Q: The starting design here is an antibody Fv, a VH and a VL domain, set against a PqqD-family chaperone from Actinomycetes, a protein of lasso peptide biosynthesis. Each chain is numbered sequentially from its first residue.
Target sequence: MSFSLAPHVSMTDMGQSLVLLNERSGGYWLLNATGAVVVRLLLQGVSVPEVVAQLGRSHPASVHRIPTDVEKLLVSLREARVVTP
Starting VH and VL: VH: DVQLQESGPSLVKPSQTLSLTCSVTGDSVATNGASWIRKFPGNRLEYMGYVGLQYYKLYNPSLKSRISITRDTSKNQYYLDLNSVTTEDTATYYCANGDWDYWGQGTLVTVSA VL: DIVLTQSPATLSVTPGNSVSLSCRASQSIDKGLHWYQQKSHESPRLLIKAVSILVSGIPSRFSGSGSGTDFTLSINSVETEDFGMYFCQQVYNLPYTFGGGTKLEIK

The predicted pose of the binder on its target:
Amino acid sequence: MSFSLAPHVSMTDMGQSLVLLNERSGGYWLLNATGAVVVRLLLQGVSVPEVVAQLGRSHPASVHRIPTDVEKLLVSLREARVVTP
Amino acid sequence: DVQLQESGPSLVKPSQTLSLTCSVTGDSVATNGASWIRKFPGNRLEYMGYVGLQYYKLYNPSLKSRISITRDTSKNQYYLDLNSVTTEDTATYYCANGDWDYWGQGTLVTVSA
Amino acid sequence: DIVLTQSPATLSVTPGNSVSLSCRASQSIDKGLHWYQQKSHESPRLLIKAVSILVSGIPSRFSGSGSGTDFTLSINSVETEDFGMYFCQQVYNLPYTFGGGTKLEIK
């Protein structure tokens, strides 16, 4: 199962951040720099373990929190129905 | 006042499954992940793996076919299962929180006939 | 796997003196290195994250330095409570690996 934007969801690149907009409902989701990296990597087909590893290399002091932070982001995006699966 | 405590058998026979429990107080398993680490005789430490919330698990490739790390949020516990053990699996086993700043006291497991 | 080599294996010191412990990585790990202390009959205690970031509650006499492949843990004015094992851990590539440890003992 590949990661993708949900139907009717568009992505706007805001430099380091990212906006996901549900064009049907008008709901939107602002992703900070870290969240934007996660979503961009997943859309490119990078696996969750590899995303965690890349973030850990960039933020070695936070390596312990990154798996949980990524998972909470993914749950939030899925509950907002802006990504699949 | 976060505390983790390992429990389980201290003696396991070769070829059996080693099963350990990590009980957590002062924190929630539902919102945090945990790691299992073991220390062999001679002070060698090995990172065994990690269980996250919903989408993320990590296993050391050297153990991948034998290891399972799980959790039960209603009991606030993490679990380690290591299949097909040999005497080389004799070690002190630790669980640690996701931040690695809280560790259990460790439990010595001896694998012997 | 990334191998971490700690030296010396044992370091004897008189309380009040300062020491440095070495950890060398088999490949560059940038700043992806943590330091732990483990005293007899205790679990490991995280001291320093990412080479030089002191964990809350750890005394300021502990410090870390280095990058790439060569890393140092320094203890200024060793106190009797500091004796025990010290381990480095790389957090750069999976699987995360530990060094073999340095035993810090009273001279």
How does this design sit on the target?

A: Everything said here about structure or binding comes from computed predictions, not from measurement. In the model, the Fv covers a mostly helical face of the target. VH does much of the work through CDR-H2. Y50 packs on the target's P67 and hydrogen-bonds to T68, Y55 reaches L74 and R78, and Y56 lies in a greasy patch of V48, P49, V52 and P67. The backbones of L53, Q54, Y55 and Y56 all hydrogen-bond to E71. In CDR-H3, D99 touches H64 and W100 touches V63. VL covers the other side: K49 meets H64, A50 meets the loop residues P60 and A61, V91 and Y96 pack on V63, and Y92 and N93 both engage R57.

Q: The first step changes two neighbours in CDR-H2 of VH, L53Q and Q54K. How does the pair rank?

A: Better than the starting design, so both replacements are kept and this becomes the incumbent. L53 packed on the target's E71 and K72, while Q54 offered only its backbone hydrogen bond to E71. Q53 and K54 both keep that backbone bond, although K54 now lies near R78, which has the same charge. A likely reason for the gain is that polar side chains suit this charged stretch better than leucine does, but the two changes came together and can't be ranked separately.

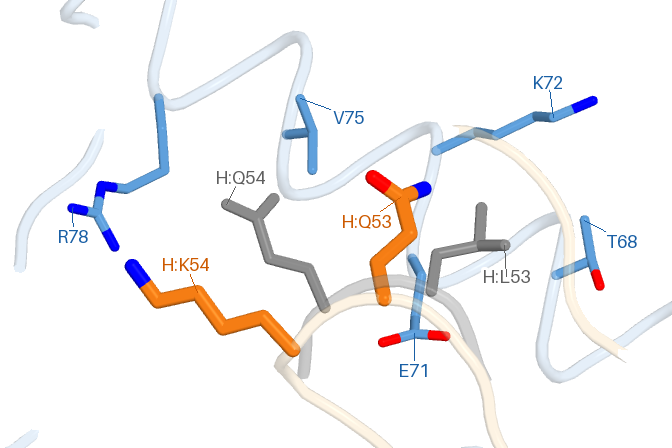
VH L53Q and Q54K near the target's E71, K72 and R78, with the old side chains in gray, the new ones in orange and the target's residues in blue. Throughout, dashed lines are the polar contacts of just the one model drawn; the discussion ignores those that don't recur across predictions.

Q: Next come three replacements at once: D99G and W100M in CDR-H3 of VH, and L94Q in CDR-L3 of VL. What happens?

A: The trio ranks better, and all three join the incumbent. Before the change, D99 packed on the target's R65 and W100 on H64. G99 makes only slight contact there, M100 still packs on H64, and position 94 of VL has no steady contact either way. Elsewhere, Q53 of VH now packs on E71 and Y96 of VL on H64. These small shifts don't really explain the improvement, and no single replacement can claim it. At the least, the model doesn't need a tryptophan at position 100 to cover H64.

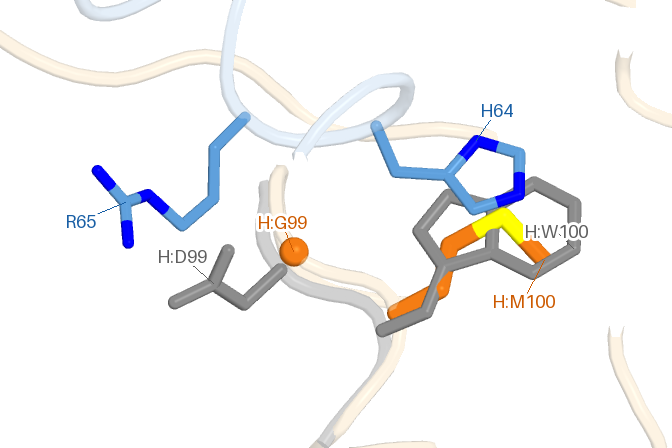
VH D99G and W100M beside the target's H64 and R65.

Q: With that incumbent, T31S in CDR-H1 and G98D in CDR-H3 are tried together, both in VH. Does an acid at position 98 matter?

A: Not visibly in this pairing, which ranks about the same, so the incumbent stays. G98 had only slight contact with the target's H64, R65 and T68. D98 packs on R65 and T68 and hydrogen-bonds to T68, while residue 31 makes the same light contact as before. Y55 of VH loses its packing on V48, which may offset part of the gain.

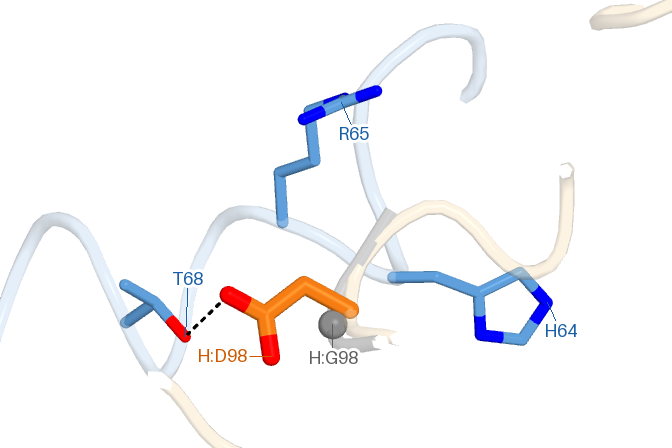
VH G98D beside the target's H64, R65 and T68.

Q: The following step combines Y55R in CDR-H2 and G99S in CDR-H3 of VH with N93Y in CDR-L3 of VL. How does the model take it?

A: Badly: the trio ranks far worse and is dropped. In the incumbent, Y55 packs on the target's V48, E71 and L74 and hydrogen-bonds to R78, while N93 hydrogen-bonds to R57. With the replacements, the prediction no longer settles on a trustworthy placement, so there are no new contacts to read. One plausible cause is that R55 would put a positive charge beside the positive R78, though the other two changes may share the blame.

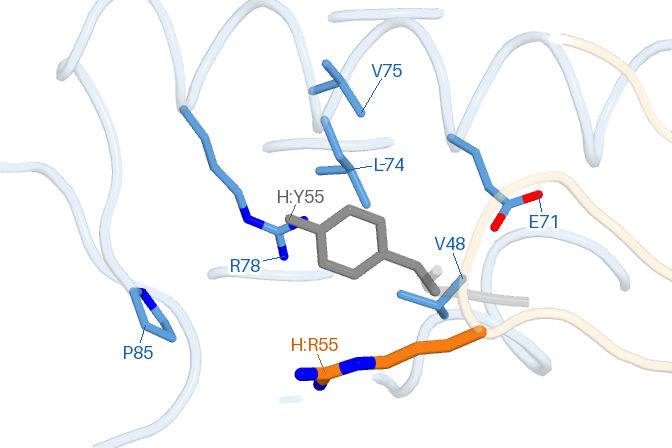
VH Y55R near the target's E71, L74 and R78.

Q: Now Y50L in CDR-H2 of VH, paired with H34G in CDR-L1 of VL. Can leucine stand in for that tyrosine?

A: The pair ranks far worse, and the incumbent is unchanged. Y50 packs on the target's P67 and hydrogen-bonds to T68; H34 only brushes P60, A61, V63 and H64. No dependable complex is predicted for the variant. Leucine is greasy enough to sit against a proline, but its side chain can't hydrogen-bond to T68, which may be what counts. Losing the histidine could also contribute.

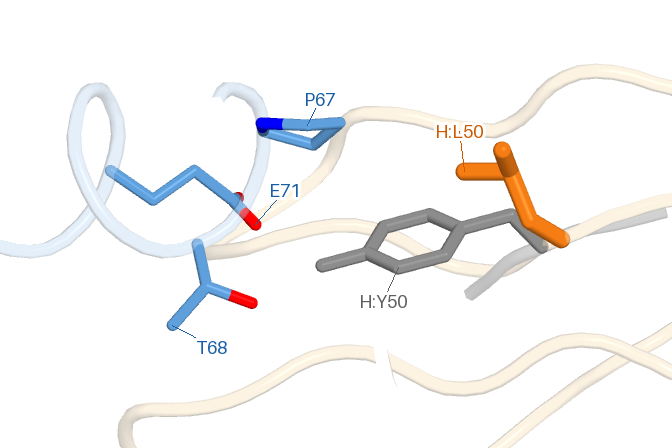
VH Y50L beside the target's P67 and T68, with the variant laid onto the earlier design's pose.

Q: Then T31H in CDR-H1 of VH goes in with V91W in CDR-L3 of VL. Does a large aromatic ring help at position 91?

A: This one ranks worse, so neither replacement is kept, even though W91 gains contacts. V91 packs on the target's V63 alone; W91 packs on V63 and H64 and hydrogen-bonds to H64. Position 31 keeps its light touch on T68 and K72. The costs appear elsewhere: Y50 of VH loses its hydrogen bond to T68, K49 of VL loses its packing on A61, and Q89 of VL loses its bond to H64. Perhaps the bulky ring shifts its neighbours, so that a local gain is paid for across the interface.

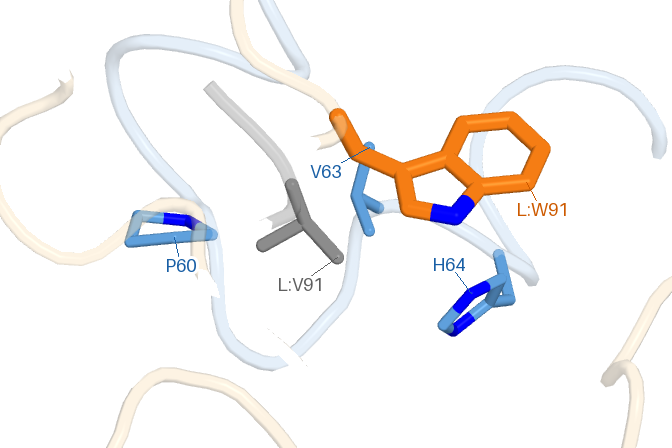
VL V91W beside the target's V63 and H64.

Q: CDR-H3 of VH comes up again, with G98N and G99Y together. Do larger side chains there change the ranking?

A: Hardly; the pair ranks about the same and isn't carried forward. N98 hydrogen-bonds to the target's T68, and Y99 packs on R65, where both glycines made only faint contact. Meanwhile Q89 of VL loses its hydrogen bond to H64, and Y96 of VL no longer packs on that histidine. The gains and losses may roughly cancel.

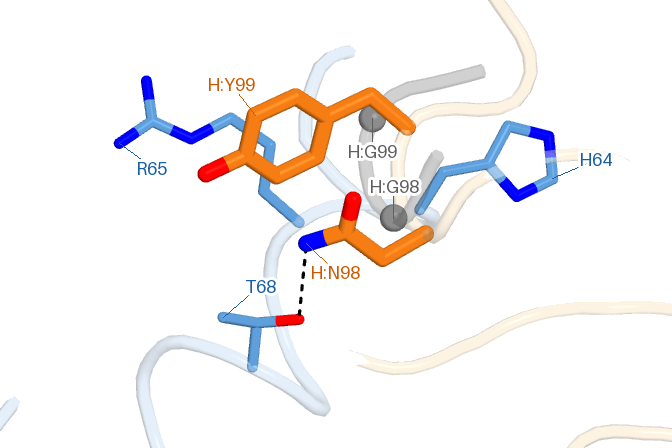
VH G98N and G99Y beside the target's H64, R65 and T68.

Q: What about Y56S in CDR-H2 of VH, together with V91I in CDR-L3 of VL?

A: It ranks far worse, and the incumbent holds. Y56 packs on the target's V48, P49, V52, P67 and E71, and its backbone hydrogen-bonds to E71. V91 packs on V63. The variant gets no reliable placement. Serine is too small and polar to fill such a greasy patch, which is the likelier fault, since isoleucine differs only modestly from valine. Still, the pair was tested as one.

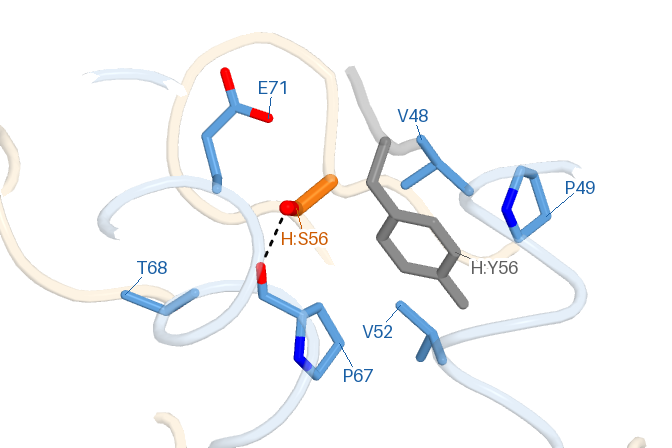
VH Y56S beside the target's V48, P49, V52 and P67.

Q: Y50L returns, this time with N93S in CDR-L3 of VL. Does the new partner alter the result?

A: No, this version also ranks far worse and is set aside. The tyrosine's packing on the target's P67 and its bond to T68 are at stake again, along with N93's hydrogen bond to R57. The model again finds no pose it trusts. Y50L is common to both failures, which makes it the stronger suspect, but it hasn't been tried alone.

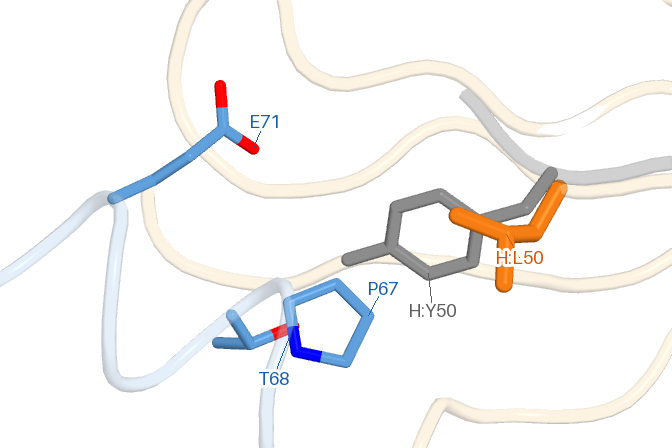
VH Y50L beside the target's P67 and T68, with the variant laid onto the earlier design's pose.

Q: Position 56 of VH gets another replacement, Y56R, alongside Y96L in CDR-L3 of VL. How does arginine fare?

A: Far worse in the ranking, so both original residues remain. Y56 lies against the target's V48, P49, V52 and P67, and Y96 of VL packs on V63 and H64. The variant's placement is too uncertain to interpret. A charged side chain is a poor match for a patch built from valines and prolines, which fits the result, although the loss of an aromatic ring at Y96 may add to it.

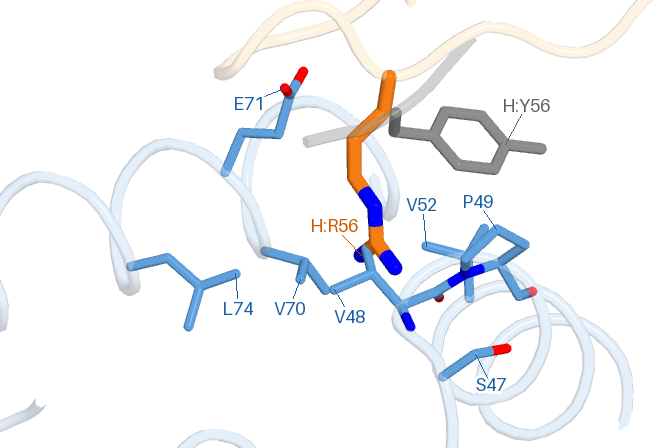
VH Y56R near the target's V48, P49 and V52, with the variant laid onto the earlier design's pose.

Q: Next is a gentler change at position 55, Y55F, joined by G52R, also in CDR-H2 of VH, and V91T in CDR-L3 of VL. Is that tolerated?

A: It isn't; the set ranks far worse and the incumbent stands. Phenylalanine keeps the ring of Y55 but lacks the hydroxyl, so its side chain can't keep the hydrogen bond to the target's R78. G52 only grazes E71, and arginine there is far larger. V91 packs on V63, where threonine is more polar. With no credible pose, the contacts can't show which change does the damage.

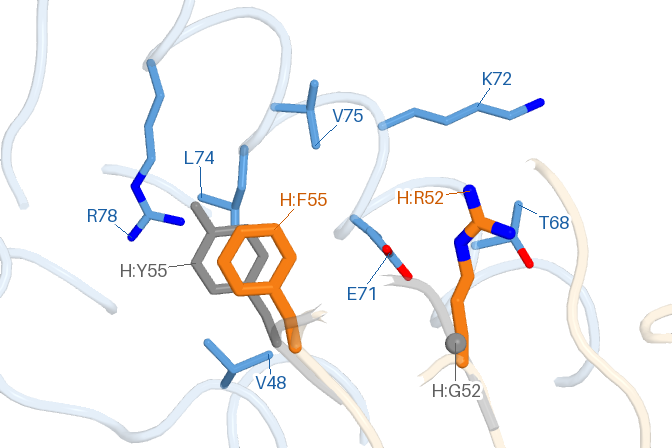
VH G52R and Y55F near the target's E71, L74 and R78.

Q: And Y50L with Y92W in CDR-L3 of VL?

A: That also ranks far worse, and nothing is carried forward. Y50 again gives up its hydrogen bond to the target's T68, while Y92 normally packs on R57. The prediction yields no convincing complex. Y50L has now failed with three different VL partners, which strengthens the case that this position needs its tyrosine.

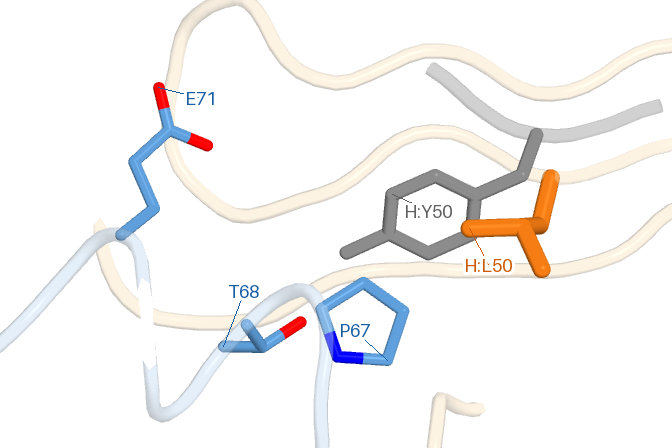
VH Y50L beside the target's P67 and T68.

Q: Then G52L in CDR-H2 of VH with V91L in CDR-L3 of VL. Does position 52 accept a side chain without a charge?

A: Apparently not: the pair ranks far worse, and the incumbent is untouched. G52 sits lightly against the target's E71, and V91 packs on V63. The modelled complex is again too unsure to read. Both arginine and leucine at 52 have come with a collapse, so lack of room for a side chain is a fair inference, though each had a change at V91 beside it.

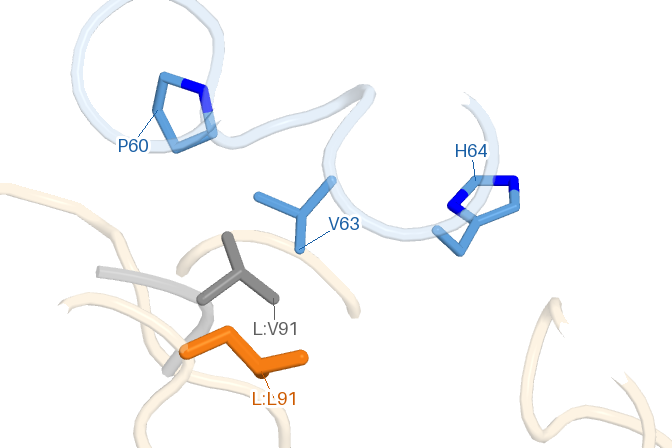
VL V91L beside the target's V63 and H64.

Q: T31S and G98D in VH come back with D30E added in CDR-L1 of VL. Does the longer acid shift anything?

A: The trio ranks about the same, so the incumbent remains. S31 makes a backbone hydrogen bond to the target's K72, and D98 packs on T68 and hydrogen-bonds to it. E30 just grazes R57, which D30 didn't steadily reach. Y55 of VH again loses its packing on V48. The added contacts bring no clear predicted advantage.

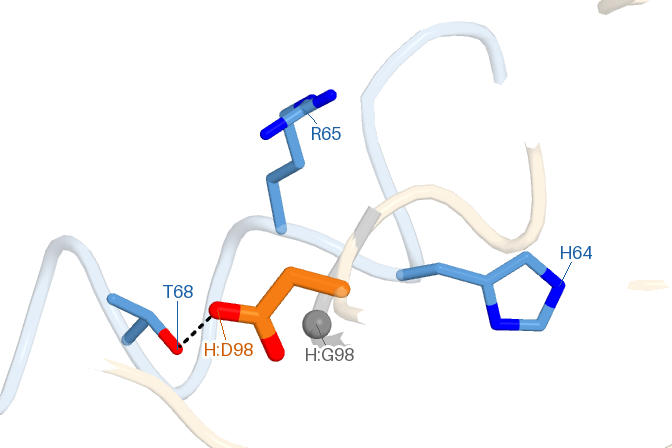
VH G98D beside the target's H64, R65 and T68, from the step that also carries T31S and VL D30E.

Q: Now G98D is paired with V29I in CDR-H1 of VH, leaving T31 in place. What does that do?

A: This combination ranks better, and both replacements enter the incumbent. D98 packs on the target's R65 and T68, hydrogen-bonds to T68 and forms a salt bridge with R65, as suits an acid beside a base. Position 29 has no steady target contact before or after. Y55 loses its packing on V48 here too. Because G98D with T31S didn't improve the ranking, the aspartate can't take sole credit; V29I may help indirectly, or keeping T31 may matter.

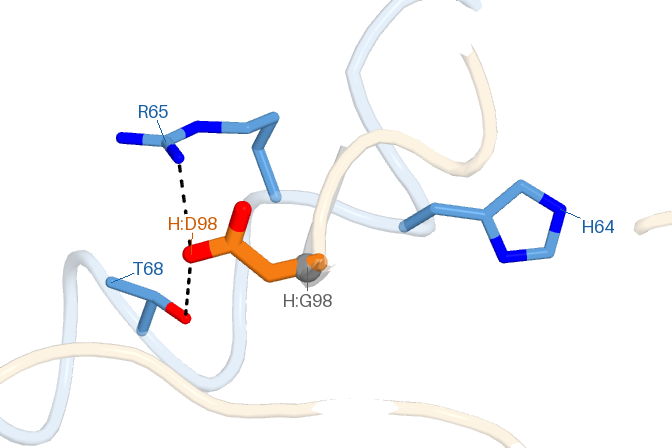
VH G98D beside the target's H64, R65 and T68, from the step that also carries V29I.

Q: Y56F in CDR-H2 of VH is tried with K31S in CDR-L1 of VL. Is the ring alone enough at position 56?

A: Not quite: the pair ranks worse, so Y56 and K31 stay. F56 still packs on the target's P49, V52, P67 and E71, and its backbone still hydrogen-bonds to E71, but contact with V48 goes. Residue 31 of VL only skims P60 in either form. The drop is smaller than with serine or arginine at 56, which suggests that the ring does much of the work and the hydroxyl adds something, with K31S as a possible contributor.

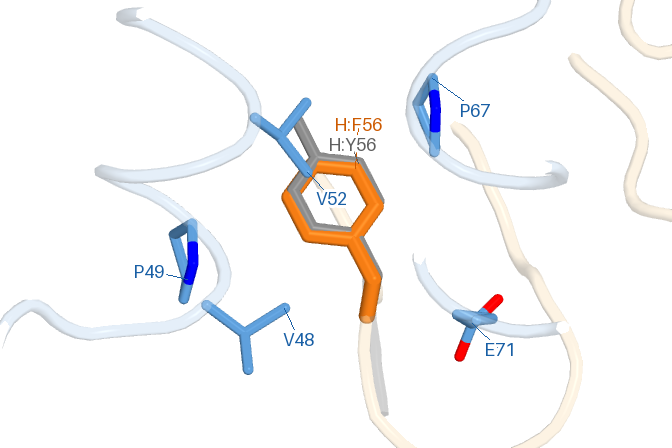
VH Y56F beside the target's V48, P49, V52 and P67.

Q: Which design finishes as the best, and how does it compare with the start?

A: The best is the incumbent left by the step that added V29I and G98D. It carries V29I, L53Q, Q54K, G98D, D99G and W100M in VH, and L94Q in VL. It ranks far better than the starting design, with moderate confidence in its predicted interface.
Final VH and VL: VH: DVQLQESGPSLVKPSQTLSLTCSVTGDSIATNGASWIRKFPGNRLEYMGYVGQKYYKLYNPSLKSRISITRDTSKNQYYLDLNSVTTEDTATYYCANDGMDYWGQGTLVTVSA VL: DIVLTQSPATLSVTPGNSVSLSCRASQSIDKGLHWYQQKSHESPRLLIKAVSILVSGIPSRFSGSGSGTDFTLSINSVETEDFGMYFCQQVYNQPYTFGGGTKLEIK

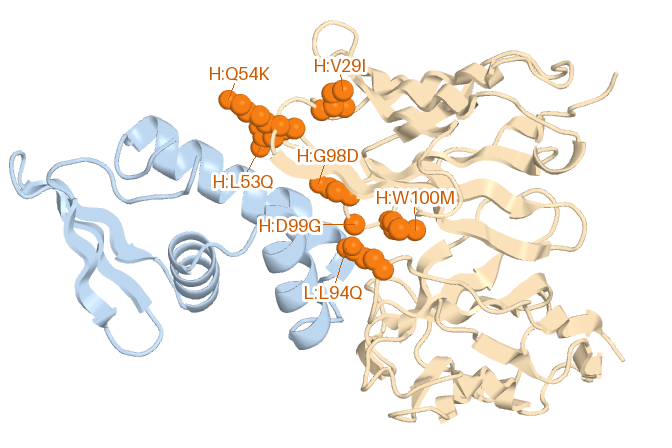
The whole final complex, with the target in pale blue, the binder in pale orange and the side chains that differ from the start as orange spheres.

Q: So what does this target want from a binder?

A: The predictions favor a CDR-H2 of VH that keeps three tyrosines. Y50 covers the target's P67 and bonds to T68, and leucine failed there with every partner. Y56 fills the patch of V48, P49, V52 and P67, which calls for a large aromatic side chain; phenylalanine cost less than serine or arginine. Y55 serves L74 and R78, and both arginine and phenylalanine failed there, though always in company. Between them, polar Q53 and K54 suit the charged surface around E71 and K72, while G52 is best left small.

In CDR-H3, an acid at position 98 can pair with R65, but its benefit showed only alongside V29I. M100 is enough to cover H64. On VL, A50 fits against P60 and A61, Y92 and N93 engage R57, and Y96 covers V63 and H64. V91 is best kept, since none of its four substitutes came with a gain, though each was tested with other changes. What to avoid is extra positive charge at position 55, polar or charged side chains in the greasy patch, and bulk at 52. New contacts alone are also a poor guide: W91 gained several and still ranked worse.